# Side-chain replacements in an antibody Fv against a YlbG family protein

The target is a YlbG family protein from the Terrabacteria group.

Target sequence: MEIARKLLIVYYNNPNCLKKVASFGNLIYHSTKLRYAYIYVDEKNHKQIMESIKKINGVIKVEVSLNDLSDLRFNI

Starting Fv, numbered sequentially along each chain: VH: QVQLVQSGAEVKKPGASVKVSCKASGYNFDDGRINWVRQATGQGLEWMGGMYVWVEQKGYAQKFQGRVTMTTNTAISTAYMELSSLRSEDTAVYYCVRQQLIEDGGSFDLVLNPWGQGTLVTVSS VL: QSVLTQPPSASGTPGQRVTISCSGSSSNIGRNAVSWYQQLPGTAPKLLIYSNDKRPSGVPDRFSGSKSGTSASLAIGGLQSEDEADYYCAAIDLSEGPEFVFGGGTRLTVL

Predicted complex (target, then binder):
Amino acid sequence: MEIARKLLIVYYNNPNCLKKVASFGNLIYHSTKLRYAYIYVDEKNHKQIMESIKKINGVIKVEVSLNDLSDLRFNI
Amino acid sequence: QVQLVQSGAEVKKPGASVKVSCKASGYNFDDGRINWVRQATGQGLEWMGGMYVWVEQKGYAQKFQGRVTMTTNTAISTAYMELSSLRSEDTAVYYCVRQQLIEDGGSFDLVLNPWGQGTLVTVSS
Amino acid sequence: QSVLTQPPSASGTPGQRVTISCSGSSSNIGRNAVSWYQQLPGTAPKLLIYSNDKRPSGVPDRFSGSKSGTSASLAIGGLQSEDEADYYCAAIDLSEGPEFVFGGGTRLTVL
């Protein structure tokens, strides 16, 4: 299938949340010192997934990574 | 400074299993992902699978589903790859390799660095 | 069957410039950065280029990389006999999950 993944940045204050976060996709990195993680999720449902991740205890905010977002829409 | 040191060469018979170890040093083993890549003699690189250590999230290439198991012992910073039901076409050098994140000015990249020295597994009757 | 397509061989004489191509798709090179690996005979691959065009410390500046669309290129200027090696491109592919895919490798011969 064509490209069906979104890369999210998850900011957290407690790394114990990361198992729950990882259940939504493929966790590829986390920074213990800077308290963020990168996760690939299914593009089809990524907004719904973002809302679900935001509700996990220990998660501060969730963003779509710029590596996935802006190149396709706003290059000019 | 970052090193991956693998277990020594193995000779196996068809139908047996092999377990290759990969001891990491020079970084926080829990923060990353270890991949396993093999290379048959005179052939290219073949990704087998990887494991994100902290959450124990694993991904295996479909070709190896059911035959490969990837595990870690975080107390000794060691990753393991076990391949079962060996065949002669499994003769290859098996590499462990760290998946490294590089962040640079609002973007990131994932690379394979460093590689272990490789473990030759020979499967012969 | 490699996911990324490279020529199987390349050659040059000392001092020449050689390029090695790597062709992919929108699910890999089109969305994600390319890295290149040098494998000297009898050794493990070593990271040569990352983020399309950047060199790790210790890699000479005669090695350079570029990316355009779904294709990438490695250039080796001032070719030396020690550059004789296999060269692999790689990128994250998103079609089956965020996993690395490789080119088939290019064997560079220095004549």

Every verdict on binding here, like every structure, comes from a computed prediction of the interface and not from a measurement.

## Heavy-chain D30G

Heavy-chain Asp30, in CDR-H1, only grazes the target's His30. With glycine in its place, the mutant performs about the same in silico, so the starting design remains the parent. Gly30 keeps the same marginal contact, which suggests that the carboxylate contributes little.

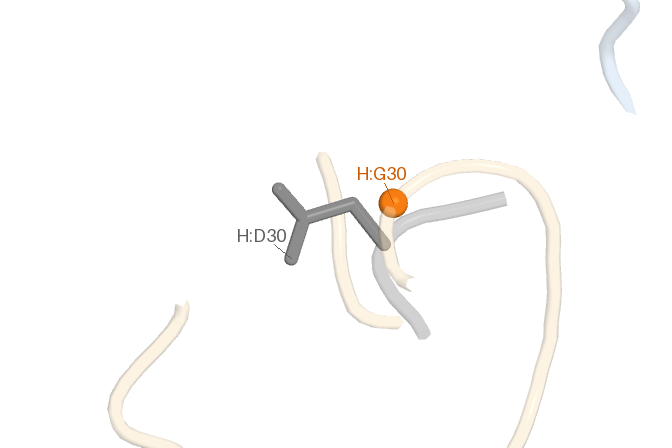
Heavy-chain D30G, with the old residue in gray and the new in orange; target residues, blue in the close-ups, are too distant to appear here. Only one of the repeated predictions is pictured each time, with dashes for its possible hydrogen bonds; the text follows the consensus of the predictions, so the two can differ.

## Heavy-chain F108Y

In CDR-H3, heavy-chain Phe108 rests against target Leu7, Ile28, Tyr38 and Asn67. Adding a hydroxyl leaves predicted stability essentially unchanged, and the parent stays. Tyr108 still meets Leu7 and Tyr38 and forms a hydrogen bond to target Tyr40, but gives up Ile28 and Asn67. The polar gain may simply offset the lost packing.

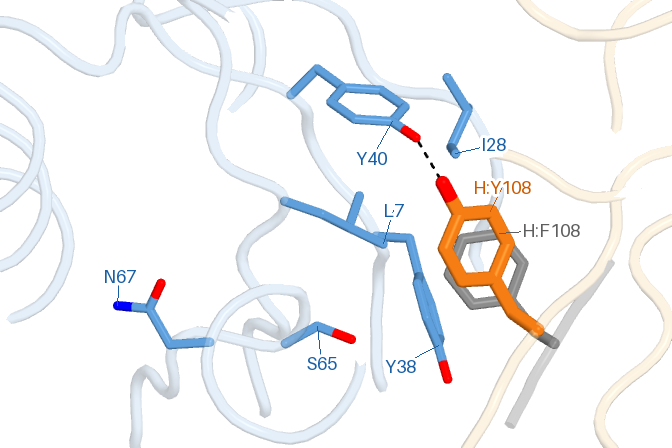
Heavy-chain F108Y among target Leu7, Ile28, Tyr38, Tyr40, Ser65 and Asn67.

## Light-chain P98I

Light-chain Pro98, in CDR-L3, lies against target Asn26, Ile28 and Tyr40. Its replacement by isoleucine is predicted to stabilize the complex greatly, and this mutant becomes the parent.

Ile98 contacts Asn26 and Ile28, while elsewhere heavy-chain Asp31 gains a hydrogen bond to target His30. The local contacts do not explain so large a gain. Possibly, removing proline's backbone constraint lets the loop and the wider interface settle better.

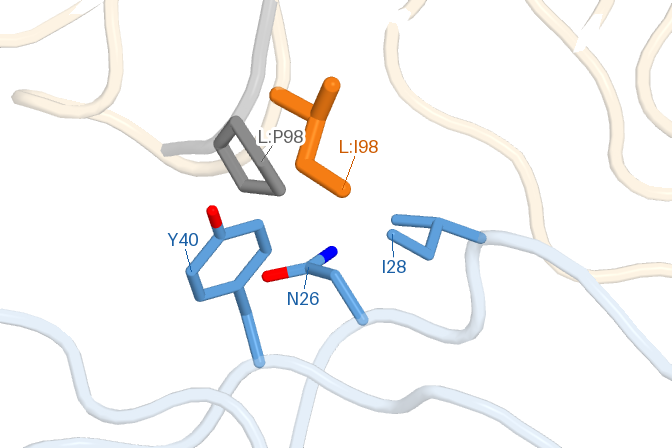
Light-chain P98I beside target Asn26, Ile28 and Tyr40.

## Heavy-chain D31L

Heavy-chain Asp31, in CDR-H1, now sits against target His30 and hydrogen-bonds to it. The leucine mutant underperforms in silico and is dropped. Leu31 touches target His30 and Thr32, but its side chain cannot form a hydrogen bond, and this particular packing apparently fails to repay the loss.

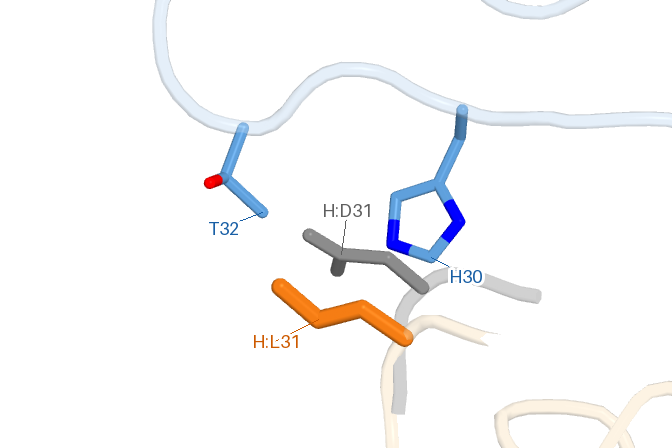
Heavy-chain D31L with target His30 and Thr32.

## Heavy-chain Y52F

Heavy-chain Tyr52, in CDR-H2, lies along target Leu27, Ile28, Tyr29 and His30, hydrogen-bonding to both the backbone and the side chain of His30. Removing its hydroxyl is predicted to destabilize the complex severely, so tyrosine stays.

Phe52 loses those bonds and the Tyr29 contact. Heavy-chain Asp31 also loses its bond to His30, and heavy-chain Glu103 lets go of target Tyr38, although light-chain Ile92 picks up target Leu69. The hydroxyl probably helps hold several loops in register with the target.

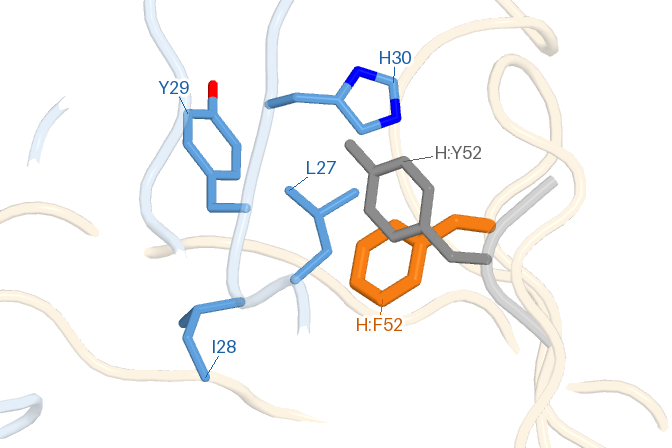
Heavy-chain Y52F alongside target Leu27, Ile28, Tyr29 and His30.

## Heavy-chain G106S

Heavy-chain Gly106, in CDR-H3, makes no lasting contact with the target. The serine mutant outperforms the parent in silico and is carried forward.

Ser106 makes no consistent contact either, but heavy-chain Phe108 now reaches target Asp68, and light-chain Asn52 hydrogen-bonds to target Asp71. The effect is likely indirect: serine allows fewer backbone conformations than glycine and may favor a useful loop shape.

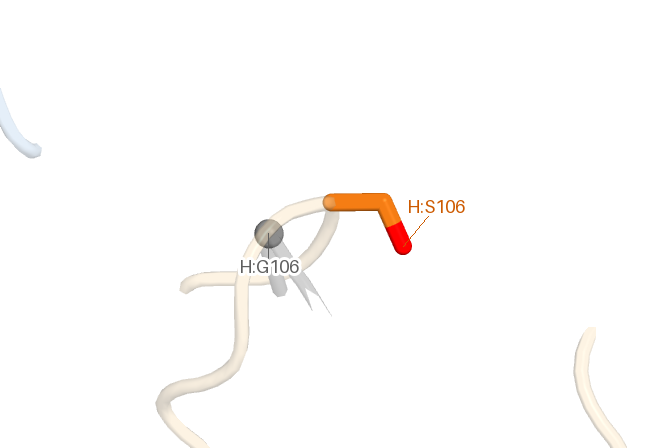
Heavy-chain G106S, with no target residue near enough to be drawn.

## Heavy-chain Y52T

This replacement puts a small hydroxyl-bearing residue in place of heavy-chain Tyr52, which still spans target Leu27 through His30 and bonds to His30. It is predicted to destabilize the complex and is not kept.

Thr52 reaches only Leu27, touching it and hydrogen-bonding to its backbone. Heavy-chain Asp31 gains a bond to the backbone of target Thr32, but binder contacts with target Asp68, Leu69 and Asp71 are lost. Threonine seems too short to do tyrosine's job, though its new bond may make it less costly than phenylalanine.

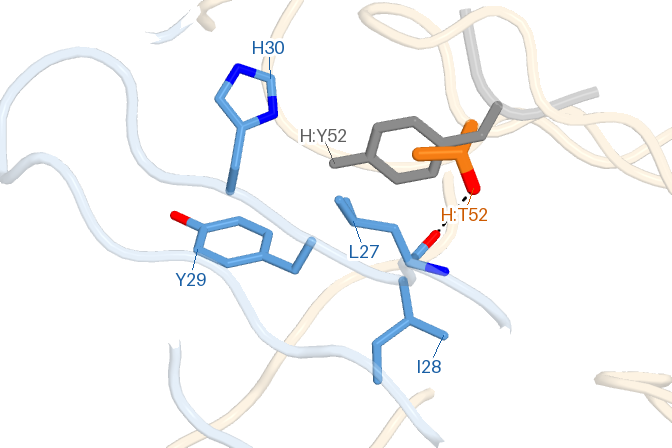
Heavy-chain Y52T facing the target stretch from Leu27 to His30.

## Heavy-chain Q57I

In CDR-H2, heavy-chain Gln57 hydrogen-bonds to the target backbone at Ala22, Gly25 and Leu27. With isoleucine there, the mutant underperforms by a wide margin in silico, and the parent stands.

Ile57 merely brushes Ala22. Heavy-chain Tyr52 also loses its hold on target Tyr29 and its bonds to His30, while CDR-H1 gains contacts at target Ser31 and Thr32. Exposed backbone is well served by an amide that can both donate and accept hydrogen bonds, which is probably why a hydrocarbon fares poorly.

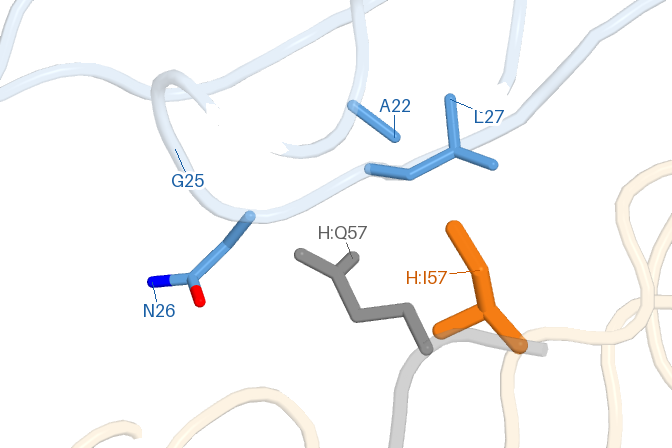
Heavy-chain Q57I near target Ala22, Gly25, Asn26 and Leu27.

## Heavy-chain F108S

The ring of heavy-chain Phe108 now nestles among target Leu7, Tyr38, Asn67, Asp68 and Leu69. Shrinking it to serine is predicted to destabilize the complex, so the ring is retained.

Ser108 only skims target Tyr38, Leu69, Ser70 and Leu72, and light-chain Asn52 loses its bond to target Asp71. Since tyrosine is tolerated here, aromatic bulk looks like the useful property.

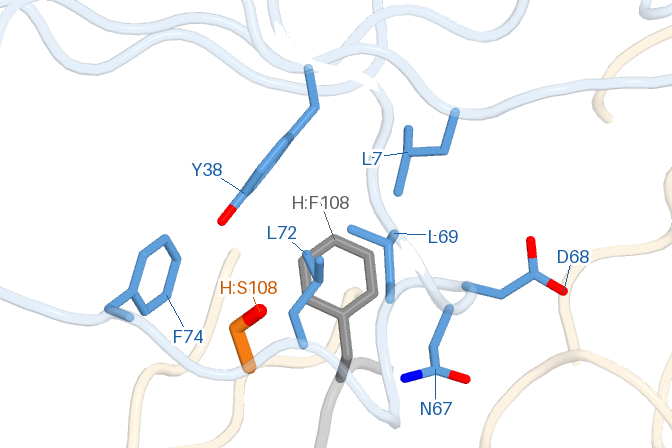
Heavy-chain F108S with surrounding target residues, including Leu7, Tyr38, Asn67, Asp68 and Leu69.

## Light-chain S27R

Light-chain Ser27, in CDR-L1, has only a glancing contact with target Met1. In silico, the arginine mutant underperforms, and it is set aside. Arg27 comes just within reach of target Glu2 without forming a salt bridge. Such faint contacts offer no clear reason for the decline.

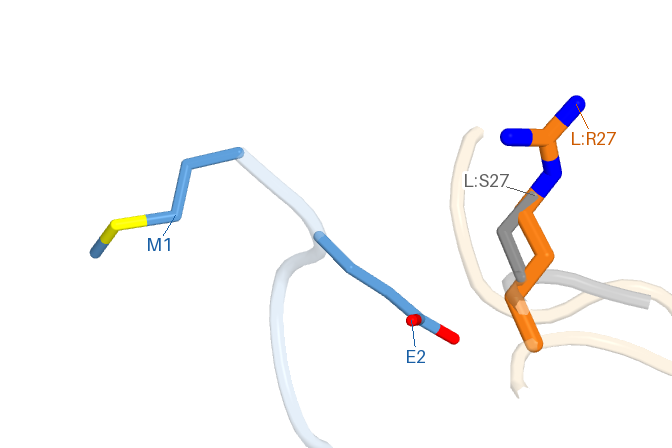
Light-chain S27R next to target Met1 and Glu2.

## Heavy-chain L101Q

Heavy-chain Leu101, in CDR-H3, leans on target Tyr29 and Tyr38. Glutamine is predicted to destabilize the complex sharply, leaving the parent in place. Gln101 keeps Tyr29 but loses Tyr38. These aromatic rings likely suit a nonpolar partner better than an amide, which is costly to bury without hydrogen bonds.

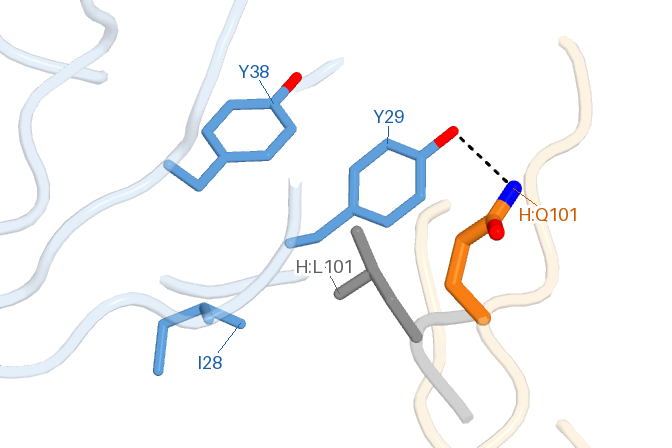
Heavy-chain L101Q with target Ile28, Tyr29 and Tyr38.

## Heavy-chain L110G

Further along CDR-H3, heavy-chain Leu110 bridges target Ile28 and Leu69. Stripped of that side chain, the mutant heavily underperforms in silico and is discarded.

Gly110 has no persistent contact, and the Fv shifts on the target. Heavy-chain Arg33 gains a bond to the backbone of target Leu27, but heavy-chain Trp54, Leu101 and Phe108 lose interactions with target Pro15, Tyr38 and Asn67, respectively. The leucine appears to be a hydrophobic wedge that supports the whole binding orientation.

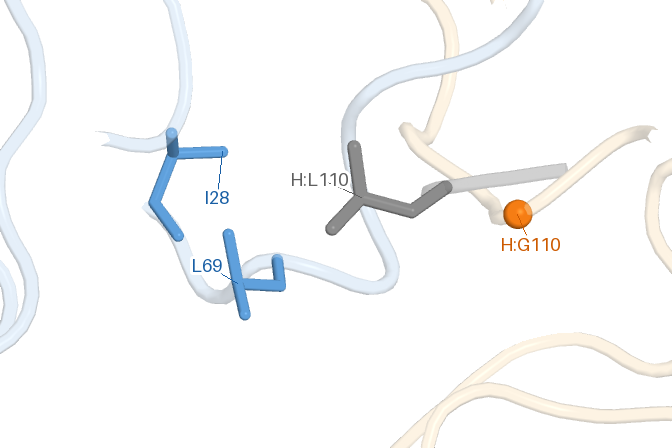
Heavy-chain L110G beside target Ile28 and Leu69.

## Heavy-chain E103Q

Heavy-chain Glu103, in CDR-H3, lies against target Tyr38 and hydrogen-bonds to it and to target Asn67. The neutral amide of similar size is predicted to destabilize the complex strongly, so glutamate remains.

Gln103 retains only the bond to Tyr38. Heavy-chain Tyr52 loses its contact with target Tyr29 and its bonds to His30, while CDR-H1 forms new bonds to target His30 and Thr32. A carboxylate accepts hydrogen bonds through both oxygens, which may be what linking Tyr38 and Asn67 requires.

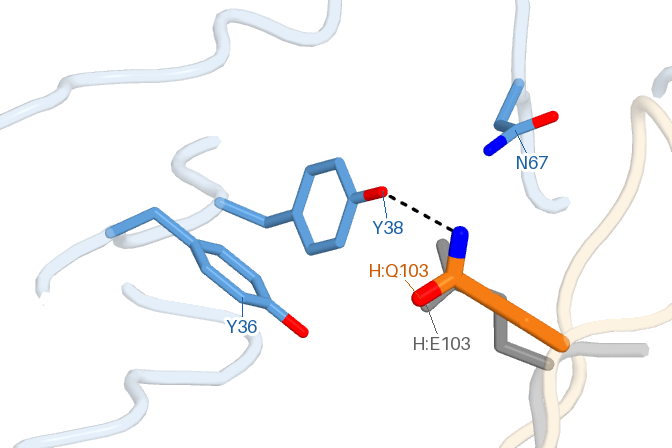
Heavy-chain E103Q among target Tyr36, Tyr38 and Asn67.

## Heavy-chain D31I

Heavy-chain Asp31 still touches target His30 and hydrogen-bonds to it. Isoleucine here is predicted to stabilize the complex, making this mutant the new parent.

Ile31 gives up the bond but covers target Tyr29, His30 and Thr32. Leucine at this position misses Tyr29, so isoleucine's branching near the backbone may supply the fit that pays for the lost bond. The comparison is imperfect, because only the isoleucine mutant also carries heavy-chain G106S.

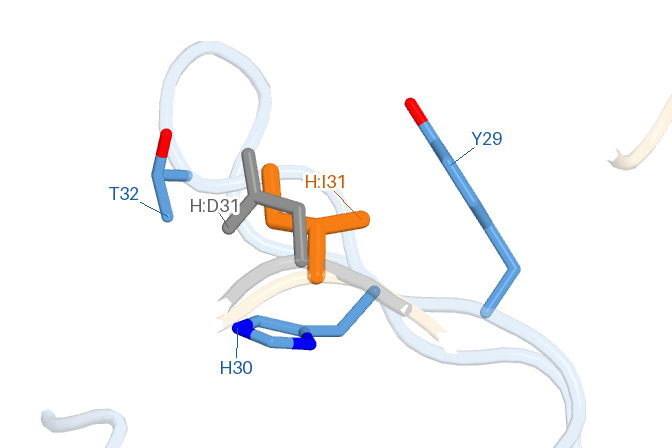
Heavy-chain D31I with target Tyr29, His30 and Thr32.

## Heavy-chain Y52F revisited

With Ile31 now in the heavy chain, heavy-chain Tyr52 still runs along target Leu27 through His30 and bonds to the histidine's backbone and side chain. The phenylalanine mutant again underperforms drastically in silico and is not adopted.

This time the prediction yields no reliable arrangement of the complex, so new contacts cannot be described. The repeated result suggests that the hydroxyl matters with or without an aspartate at heavy-chain position 31.

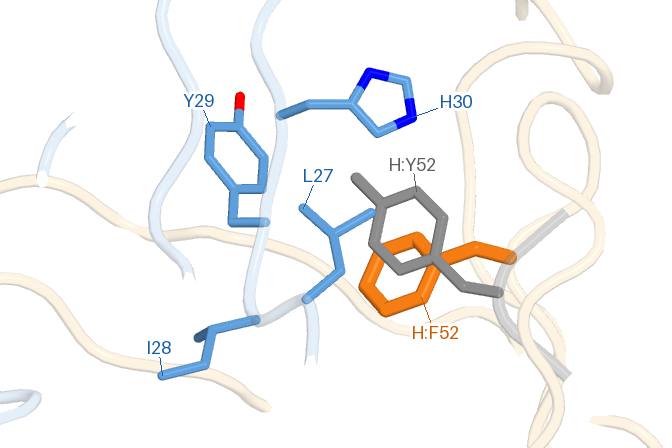
Heavy-chain Y52F shown with target Leu27, Ile28, Tyr29 and His30.

## Heavy-chain V55T

Heavy-chain Val55, in CDR-H2, fits against Leu18, Lys19 and Ala22 on a target helix and Leu27 on the adjoining strand. Threonine, similar in shape but polar, is predicted to destabilize the complex, and the parent is kept. Thr55 holds the helix contacts but loses Leu27, probably because a hydroxyl is a poor substitute for a methyl group in this largely nonpolar patch.

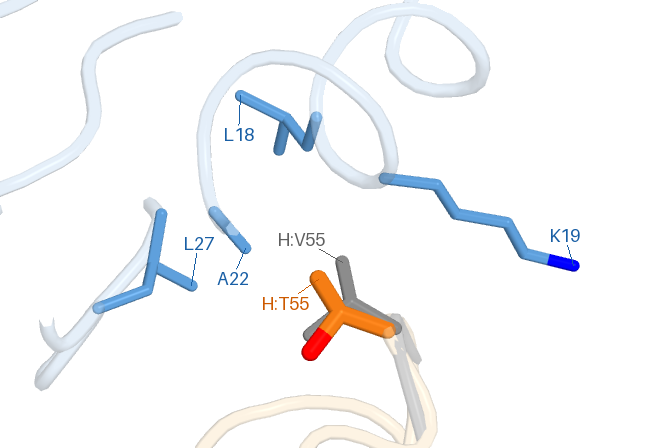
Heavy-chain V55T against target Leu18, Lys19, Ala22 and Leu27.

## The resulting design

The best design is light-chain P98I + heavy-chain G106S + heavy-chain D31I. It far outperforms the starting Fv in silico, and its interface is predicted with confidence.

Final Fv: VH: QVQLVQSGAEVKKPGASVKVSCKASGYNFDIGRINWVRQATGQGLEWMGGMYVWVEQKGYAQKFQGRVTMTTNTAISTAYMELSSLRSEDTAVYYCVRQQLIEDGSSFDLVLNPWGQGTLVTVSS VL: QSVLTQPPSASGTPGQRVTISCSGSSSNIGRNAVSWYQQLPGTAPKLLIYSNDKRPSGVPDRFSGSKSGTSASLAIGGLQSEDEADYYCAAIDLSEGIEFVFGGGTRLTVL

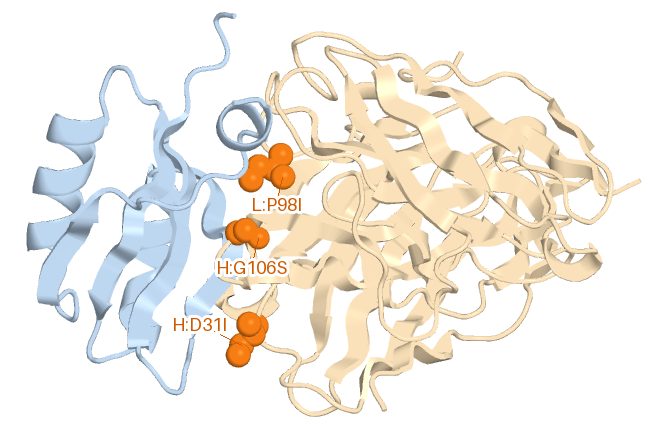
The whole final complex, with the target in pale blue, the binder in pale orange and the side chains from light-chain P98I + heavy-chain G106S + heavy-chain D31I as orange spheres.

## What this target wants from a binder

The predictions favor precise polar anchors on the heavy chain: Tyr52 with its hydroxyl at target His30, the Gln57 amide along the target backbone at Ala22, Gly25 and Leu27, and the Glu103 carboxylate between target Tyr38 and Asn67.

Around these, they favor well-fitted nonpolar side chains. Heavy-chain Val55 sits between the target's helix and strand, heavy-chain Leu101 covers target Tyr29 and Tyr38, and heavy-chain Leu110 spans target Ile28 and Leu69. Heavy-chain position 108 accepts phenylalanine or tyrosine. The final model also places heavy-chain Trp54 against target Pro15, Leu18 and His30, with salt bridges from heavy-chain Glu56 to target Lys19 and from light-chain Lys67 to target Asp71, although no mutant tests these positions.

The predicted gains come from isoleucine at light-chain 98 and heavy-chain 31, both facing the target's Asn26 to Thr32 stretch, and from serine at heavy-chain 106, which probably shapes its loop. The predictions argue against altering the polar anchors even conservatively, shrinking the hydrophobic contacts or making the aliphatic ones polar, placing arginine at light-chain 27, and treating leucine as equivalent to isoleucine at heavy-chain 31.